Client: Which surface of the target does this antibody Fv cover?

Consultant: A mostly helical patch on a CHAD domain-containing protein from Desulfovibrionaceae, where leucines and methionines lie among charged and polar residues.

Client: The target sequence is: MLAWLRKKWRHLADKRHLAREIHPETFRTMAAELAELAEVASKVRPEEQAFLLKARRIRREMQELGRMAARPEFRMLPSQKRLELRESLLSSREQLLKTLYDAPVVTTTRQ

The starting Fv is: VH: QVQLVQSGAEVKKPGASVKVSCKAFGYTSIFSSIHWVRQAPGQGLEWVGWINLNTGRTNYAQKFQGRVTMTRDTSISTAYMELSRLRSDDTAVYYCARDTFRPFDLDIWGQGTMVTVSS VL: DIQMTQSPSSVSASVGDRVTIACRASESIGYFLNWYQQRPGKAPQLLIYAASNLQSGVPSRFSGSGSGTDFTLTINSLQPEDFATYYCQQNYPSTYTFGGGTKLEIK

Folding the sequences together gives this model.
């Protein structure tokens, strides 16, 4: 009896946590954070044209995601699709953070 | 502009495996998955599954669970589909296609890879 | 698994005709329905996404409508290049199921 009630409470708590993770406002916040991270990362690597193009595309996509998350249609997306969007955001955040860790050592050598 | 270029035609015997590649040229969205769709001669389109190039997450059609493996190599923007324990009814053209996050449509398709399974 | 039933399986029509193709889902999929055109020997091409939105570069004679379980593709004033096979495809929630196809043939 008590064990069953504790499992029920755990399930309800997990459901509330999931709802916050995929709430439209959470996506707007994540989009703003990822856009800023992409901009910072592009300043660390100003010489890499392919990376600069990627950073610009990410910022543009985050603006579009922010607009989509503000629309009522976004709540009509199944939770599973919103979870996949969230996973892509988290993966890109990790990749951009890794870029900052792997930034080349600053050199004063001129060619 | 995005292009998807697939590996060349394959001829296999029953029981073998085949691995088809799909290289993405140009920008790919952080939300994009590569889908695999097959078409047997004279038949309709059949969805095999998807892989997200950034996360590596996969989702397979139930029919292919246990026989298909999708992988990717992010350094060369390439997705792979491997189908094992081939049968004659696996003979088909295998397409890769890109989805987008809005609203998850297949807007860019590869040229197709013919896989022939014959004894 | 969501089943997609497409009708008719084939249709004969003349240039200039109006053709309507139906697609029915076994359960509600909202507006998560796409339409594709496939010409013989070619890869499929996206025509309509989210039930009613025209893909860039697709002629305005194509239109899509419906939501929930019942969807239609309409082609106004058929052109010679429109003789092809048409597929509907659901993408709800994370699997992708195609209809059986509708072959549009010249009469």
């Amino acid at each position: 009896m008590l064990a069953w009630l504790r499992k029920k409470w755990r399930h309800l708590a997990d459901k509330r946590h999931l709802a916050r993770e995929i709430h439209p406002e959470t996506f707007r916040t994540m989009a703003a954070e990822l856009a800023e991270l992409a901009e910072v990362a592009s300043k660390v690597r100003p010489e890499e044209q392919a990376f600069l193009l990627k950073a610009r595309r990410i910022r543009r996509e985050m603006q579009e995601l922010g607009r989509m998350a503000a629309r009522p249609e976004f709540r009509m997306l199944p939770s599973q699709k919103r979870l996949e969007l969230r996973e892509s955001l988290l993966s890109s955040r990790e990749q951009l953070l890794k870029t900052l860790y792997d930034a080349p050592v600053v050199t004063t050598t001129r060619q | 502009q995005v292009q998807l270029v697939q590996s060349g035609a394959e001829v296999k015997k029953p029981g073998a495996s085949v691995k088809v590649s799909c290289k993405a040229f140009g920008y790919t969205s952080i939300f994009s998955s590569i889908h695999w769709v097959r078409q047997a001669p004279g038949q309709g389109l059949e969805w095999v599954g998807w892989i997200n190039l950034n996360t590596g997450r996969t989702n397979y059609a139930q029919k292919f669970q246990g026989r298909v493996t999708m992988t990717r190599d992010t350094s060369i923007s390439t997705a792979y589909m491997e189908l094992s324990r081939l049968r004659s009814d696996d003979t088909a053209v295998y397409y890769c296609a890109r989805d987008t996050f809005r609203p998850f449509d297949l807007d860019i398709w590869g040229q197709g890879t013919m896989v022939t399974v014959s004894s | 698994d969501i089943q997609m039933t497409q009708s008719p399986s084939s249709v004969s029509a003349s240039v200039g005709d109006r053709v309507t193709i139906a697609c029915r889902a076994s359960e509600s999929i909202g507006y998560f329905l796409n339409w594709y055109q496939q010409r013989p020997g070619k890869a499929p091409q996206l025509l309509i996404y989210a039930a009613s939105n025209l893909q860039s570069g697709v002629p305005s004679r194509f239109s899509g409508s419906g939501s929930g379980t019942d969807f239609t593709l309409t082609i106004n004033s058929l052109q010679p290049e429109d003789f092809a096979t048409y597929y509907c495809q659901q993408n709800y929630p994370s699997t992708y199921t195609f209809g059986g196809g509708t072959k549009l043939e010249i009469k």

Consultant: Numbering is sequential along each chain. Binder residues carry VH or VL; all others are the target's. Every structure and outcome here is a computed estimate, plausible but unmeasured. Each mutant is compared with the reference, the best design so far.

Client: With VH F101→Y and VH R102→Y, is binding tightened or loosened?

Consultant: Loosened, by the prediction. VH 101 stops touching M68 and L85, and VH 102 trades its E64 salt bridge for contact with M68. Either loss could matter.

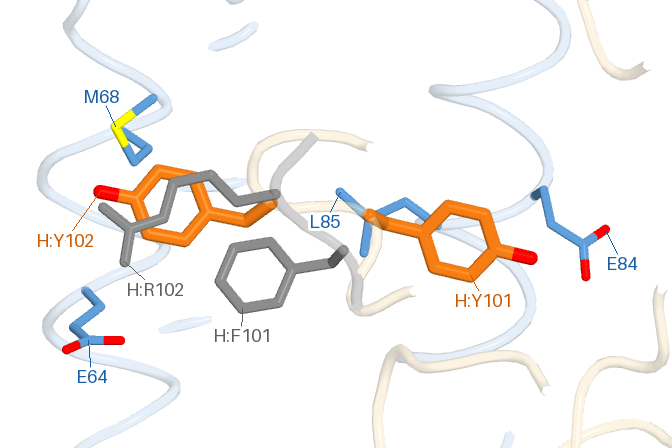
VH F101→Y and VH R102→Y near E64, M68 and L85, with old side chains gray, new ones orange and target residues blue. Only one of the repeated predictions is pictured each time, with dashes for its possible hydrogen bonds; the discussion ignores those that don't recur across predictions.

Client: Should VH F31→W and VH N54→T go into affinity maturation?

Consultant: Optional; predicted binding is about the same, so the reference stays. The tryptophan keeps M62 and L85 but exchanges S88 and L89 for E61 and L65, while the threonine rests on S88. Gains and losses may cancel.

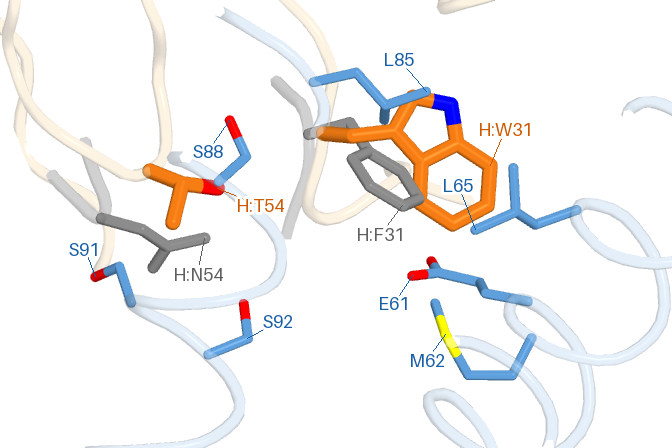
VH F31→W and VH N54→T near M62, L65, L85 and S88.

Client: Suppose VL Y31→F and VL S94→E are introduced. What happens?

Consultant: Binding is expected to weaken greatly, and no reliable complex emerges. VL Y31 only grazes E73, whereas VL S94 hydrogen-bonds to Q80. A glutamate there might be repelled by nearby E84.

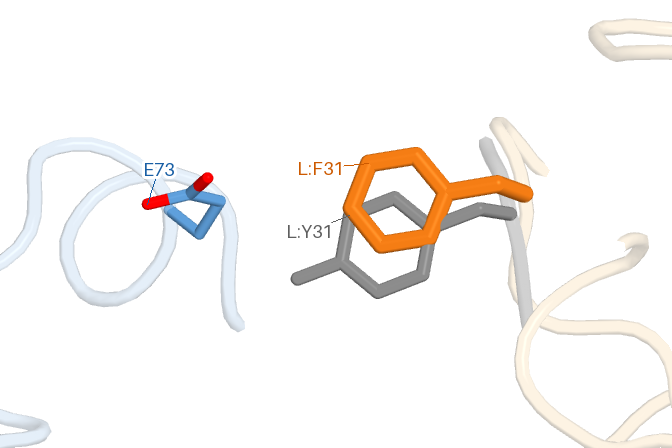
VL Y31→F near E73, overlaid on the reference pose.

Client: After VH N52→K and VH F104→Y, does the binder attach better?

Consultant: Yes, as modelled, and this becomes the reference. VH 52 exchanges a hydrogen bond to S88 for packing and a salt bridge with E84. The tyrosine keeps K81 but loses L77 and L85. Charge pairing is a plausible cause, though neither replacement is tested alone.

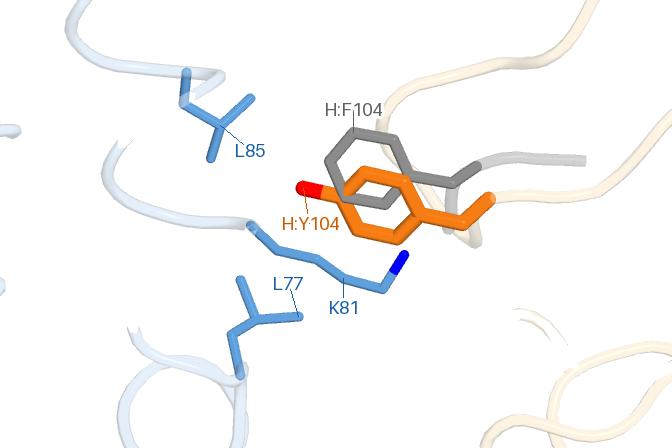
VH F104→Y beside L77, K81 and L85.

Client: True or false: VH Y104→F with VL P93→G strengthens binding.

Consultant: False; predicted binding gets much weaker. Phenylalanine recovers L77 and L85, but glycine gives up the proline's contacts with P78 and Q80, and the E84 salt bridge disappears. The loop may need proline's rigidity.

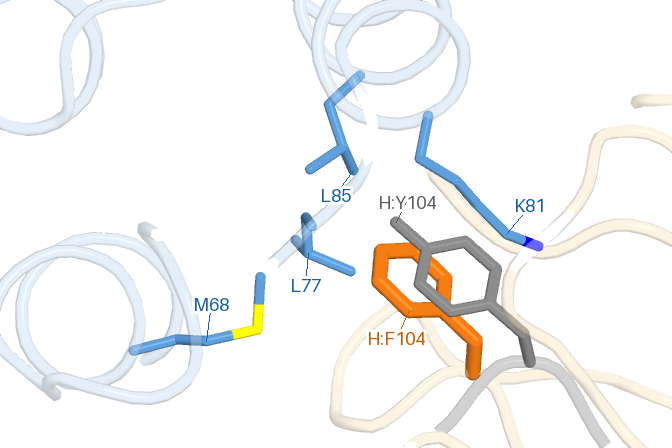
VH Y104→F beside L77, K81 and L85.

Client: Do VH Y27→Q and VH R57→E tighten or loosen binding?

Consultant: They loosen it sharply in the model. Glutamine hydrogen-bonds to target R57 but lacks the tyrosine's hold on E61. VH 57 loses its salt bridge to E87, which would presumably repel the new glutamate.

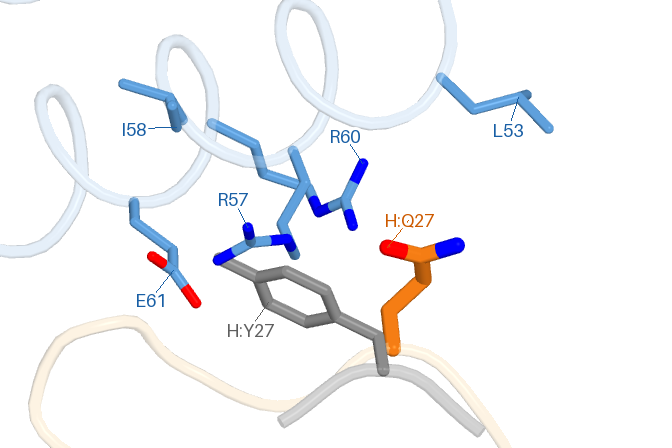
VH Y27→Q near target R57 and E61.

Client: Are VH F31→W and VL P93→Q worth carrying forward?

Consultant: No; they are predicted to undermine binding badly, leaving no trustworthy pose. In the reference, VH F31 nestles against M62, L85 and L89, and VL P93 against P78 and Q80. The tryptophan is tolerated in an earlier pairing, so suspicion falls on losing the proline.

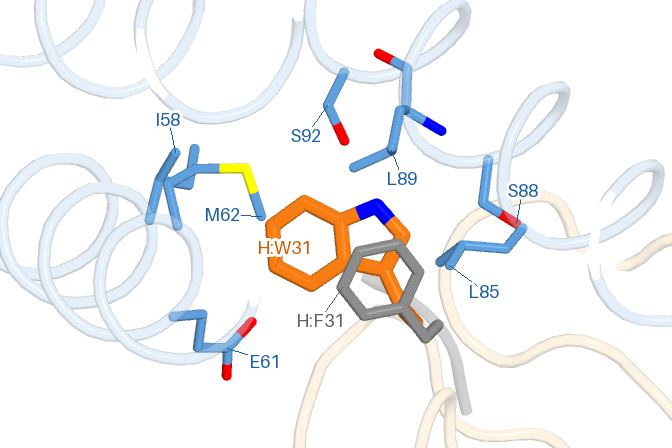
VH F31→W among M62, L85 and L89.

Client: What would VH R57→Y and VH R102→G do?

Consultant: Computed binding falls steeply, and the new contacts are too uncertain to read. The replacements remove one arginine that pairs with E87 and another that leans on M68. Shedding positive charge probably suits this glutamate-rich surface poorly.

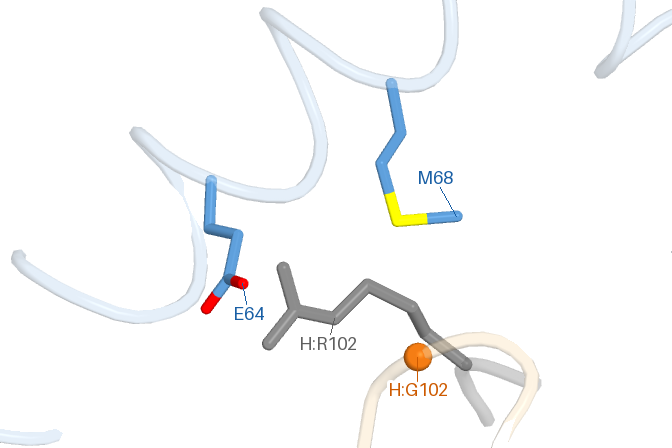
VH R102→G near E64 and M68, overlaid on the reference pose.

Client: Could you say whether the binder attaches better after VH I30→W and VH N54→D?

Consultant: It is predicted to attach far less well, with no dependable placement. The VH I30 backbone normally bonds to E61 and S88, and VH N54 to S88, S91 and Q95. Added bulk or charge could disrupt that network.

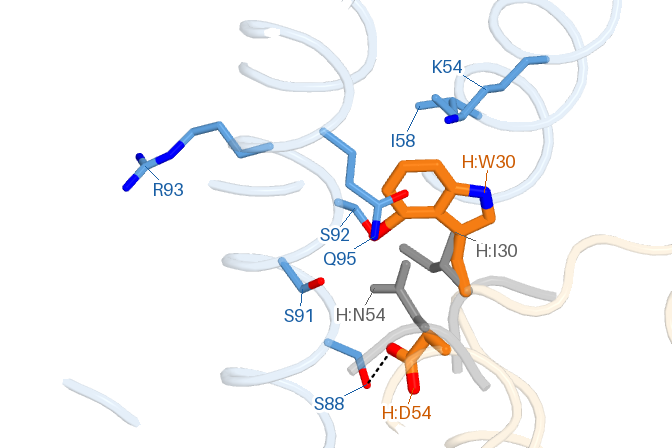
VH I30→W and VH N54→D near I58, S88, S91 and Q95.

Client: True or false: VH W50→Q with VL Y31→I strengthens binding.

Consultant: False; modelled binding weakens. Isoleucine preserves the tyrosine's contact with M76, but glutamine loses the tryptophan's contact with E84, suggesting that the broad ring is useful.

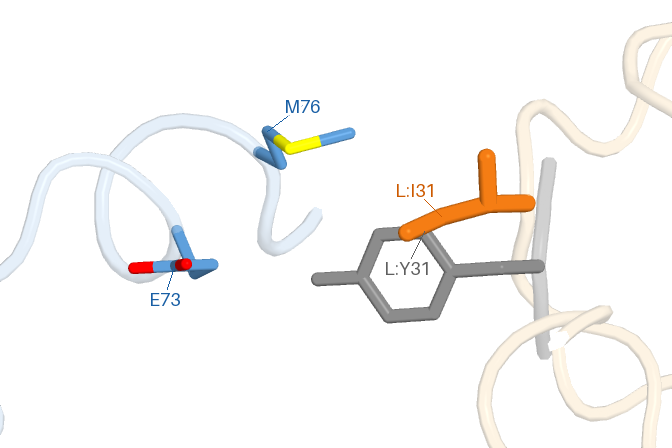
VL Y31→I near E73 and M76.

Client: With VH Y104→M and VL F32→L, is binding tighter or looser?

Consultant: Seemingly neither, going by the prediction. Both positions still touch K81, and the leucine keeps P78 while losing L77. Elsewhere the E84 salt bridge goes and VL Y31 reaches E73. These two rings appear dispensable, but the reference stays.

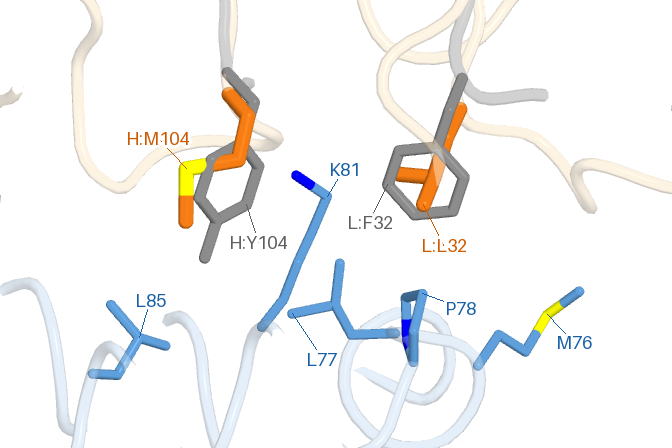
VL F32→L and VH Y104→M around L77, P78 and K81.

Client: Do VH T55→H and VL S94→N belong in affinity maturation?

Consultant: They are optional and not kept, since computed binding hardly moves. Histidine adds S91 to the existing E87 contact. Asparagine keeps the hydrogen bond to E84 but drops the one to Q80.

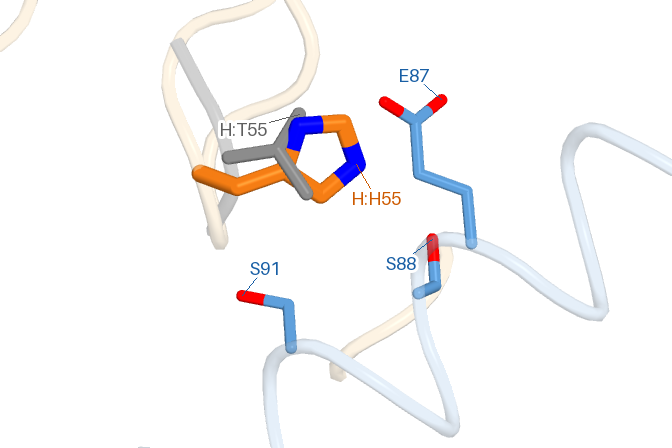
VH T55→H beside E87 and S91.

Client: Suppose the binder carries VH Y27→W and VH F31→Y. What then?

Consultant: Binding is expected to weaken. Tryptophan touches E61 without the former hydrogen bond. The new tyrosine bonds to S92, but its hydroxyl may be a poor match for the greasy surroundings of M62 and L89, and contact with L85 is lost.

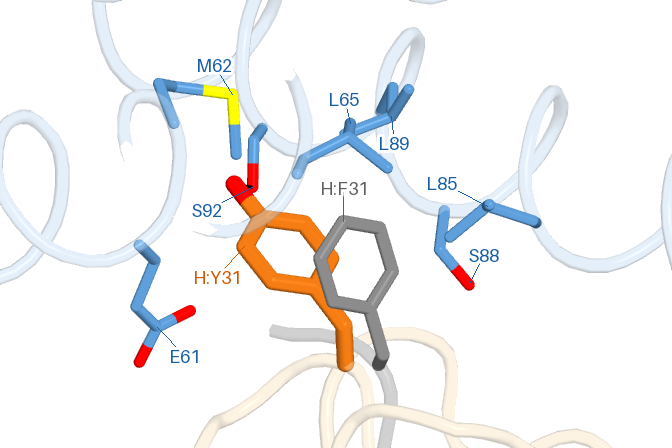
VH F31→Y among M62, L85, L89 and S92.

Client: After VL N91→S, does the binder attach better than before?

Consultant: Yes, in the prediction, making this the reference. Both residues bond to K81 through their backbone, and the VH K52 salt bridge to E84 is lost, so the contacts don't explain the gain.

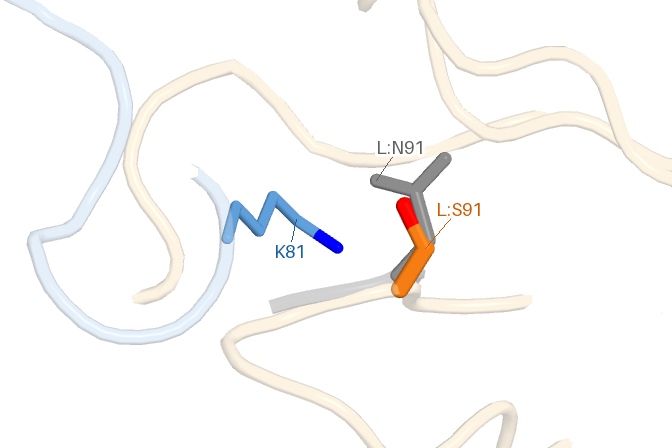
VL N91→S beside K81.

Client: True or false: VL G30→I with VL P93→T strengthens binding.

Consultant: False; predicted binding declines. Isoleucine gains a contact with M76, but threonine merely brushes K81, losing the proline's backbone bond there and its fit against P78 and Q80. Again, proline seems to matter.

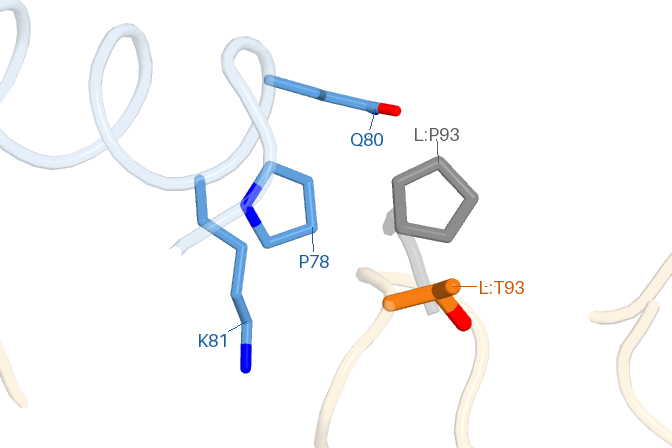
VL P93→T near P78, Q80 and K81.

Client: Is binding tightened or loosened by VL G30→I with VL T95→P?

Consultant: Greatly loosened, as computed, with no credible pose. Neither original residue steadily touches the target, so contacts offer no explanation. Removing a glycine or adding a proline might distort the loops.

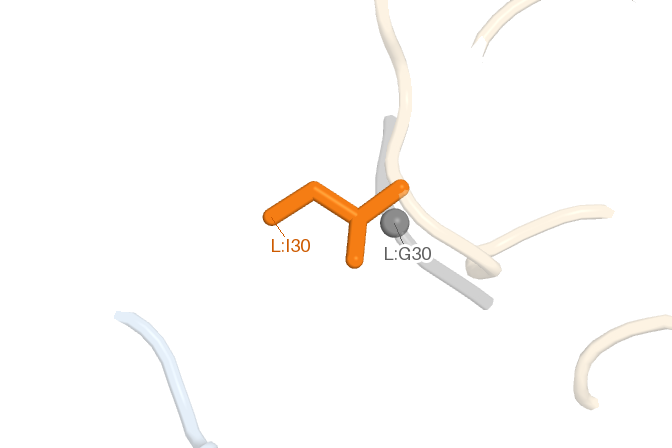
VL G30→I overlaid on the reference pose.

Client: Should VH T100→N go into affinity maturation?

Consultant: Optional; modelled binding seems unaffected, and the reference stands. Neither residue makes lasting contact with the target, although the VH K52 salt bridge to E84 returns.

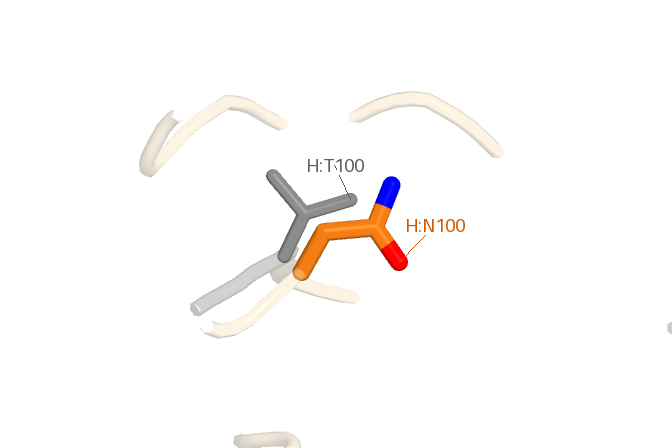
Close-up of VH T100→N.

Client: Suppose VH L53→P and VH D105→A are introduced. What happens to binding?

Consultant: It is predicted to improve, so both are kept. Neither position steadily contacts the target before or after, but VH K52 regains its E84 salt bridge and VH N54 adds a backbone bond to S91. Proline may shape the loop between them, or removing an aspartate may help against an acidic surface.

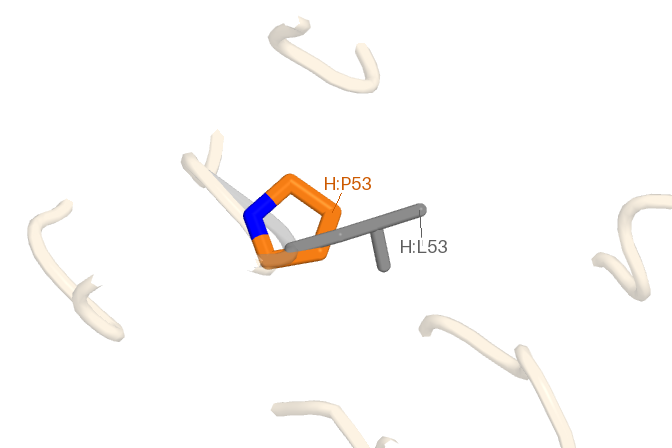
Close-up of VH L53→P.

Client: Which design comes out best overall?

Consultant: The one combining VH N52→K, VH L53→P, VH F104→Y, VH D105→A and VL N91→S. It is predicted to bind far better than the start, with a confidently modelled interface.

Its sequence is: VH: QVQLVQSGAEVKKPGASVKVSCKAFGYTSIFSSIHWVRQAPGQGLEWVGWIKPNTGRTNYAQKFQGRVTMTRDTSISTAYMELSRLRSDDTAVYYCARDTFRPYALDIWGQGTMVTVSS VL: DIQMTQSPSSVSASVGDRVTIACRASESIGYFLNWYQQRPGKAPQLLIYAASNLQSGVPSRFSGSGSGTDFTLTINSLQPEDFATYYCQQSYPSTYTFGGGTKLEIK

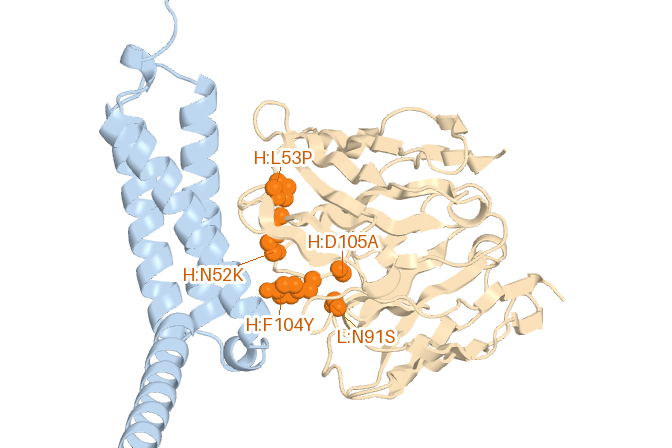
The final complex, with the target pale blue, the binder pale orange and changed side chains as orange spheres.

Client: So what does this target want from a binder?

Consultant: The predictions favor hydrophobic rings at VH 31 and VH 101 against M62, M68, L85 and L89. Around them, the target's glutamates take polar or basic partners: VH Y27 and VH S29 for E61, VH R102 for E64, VH R57 for E87, and VH K52, flanked by VH W50, for E84. That last salt bridge does not consistently track the outcomes.

They also favor VH N54 for hydrogen bonds from S88 to Q95, VL P93 against P78 and Q80, serine at VL 91 and a neutral polar residue at VL 94. VH 104 and VL 32 seem more permissive, and residues without direct contact count too, as the VH P53 and VH A105 pair suggests.

They disfavor replacing VL P93, VL G30, VH Y27 or either interface arginine, and adding acids at VH 54, VH 57 or VL 94. Those warnings all come from paired replacements, so blame on any single position remains an inference.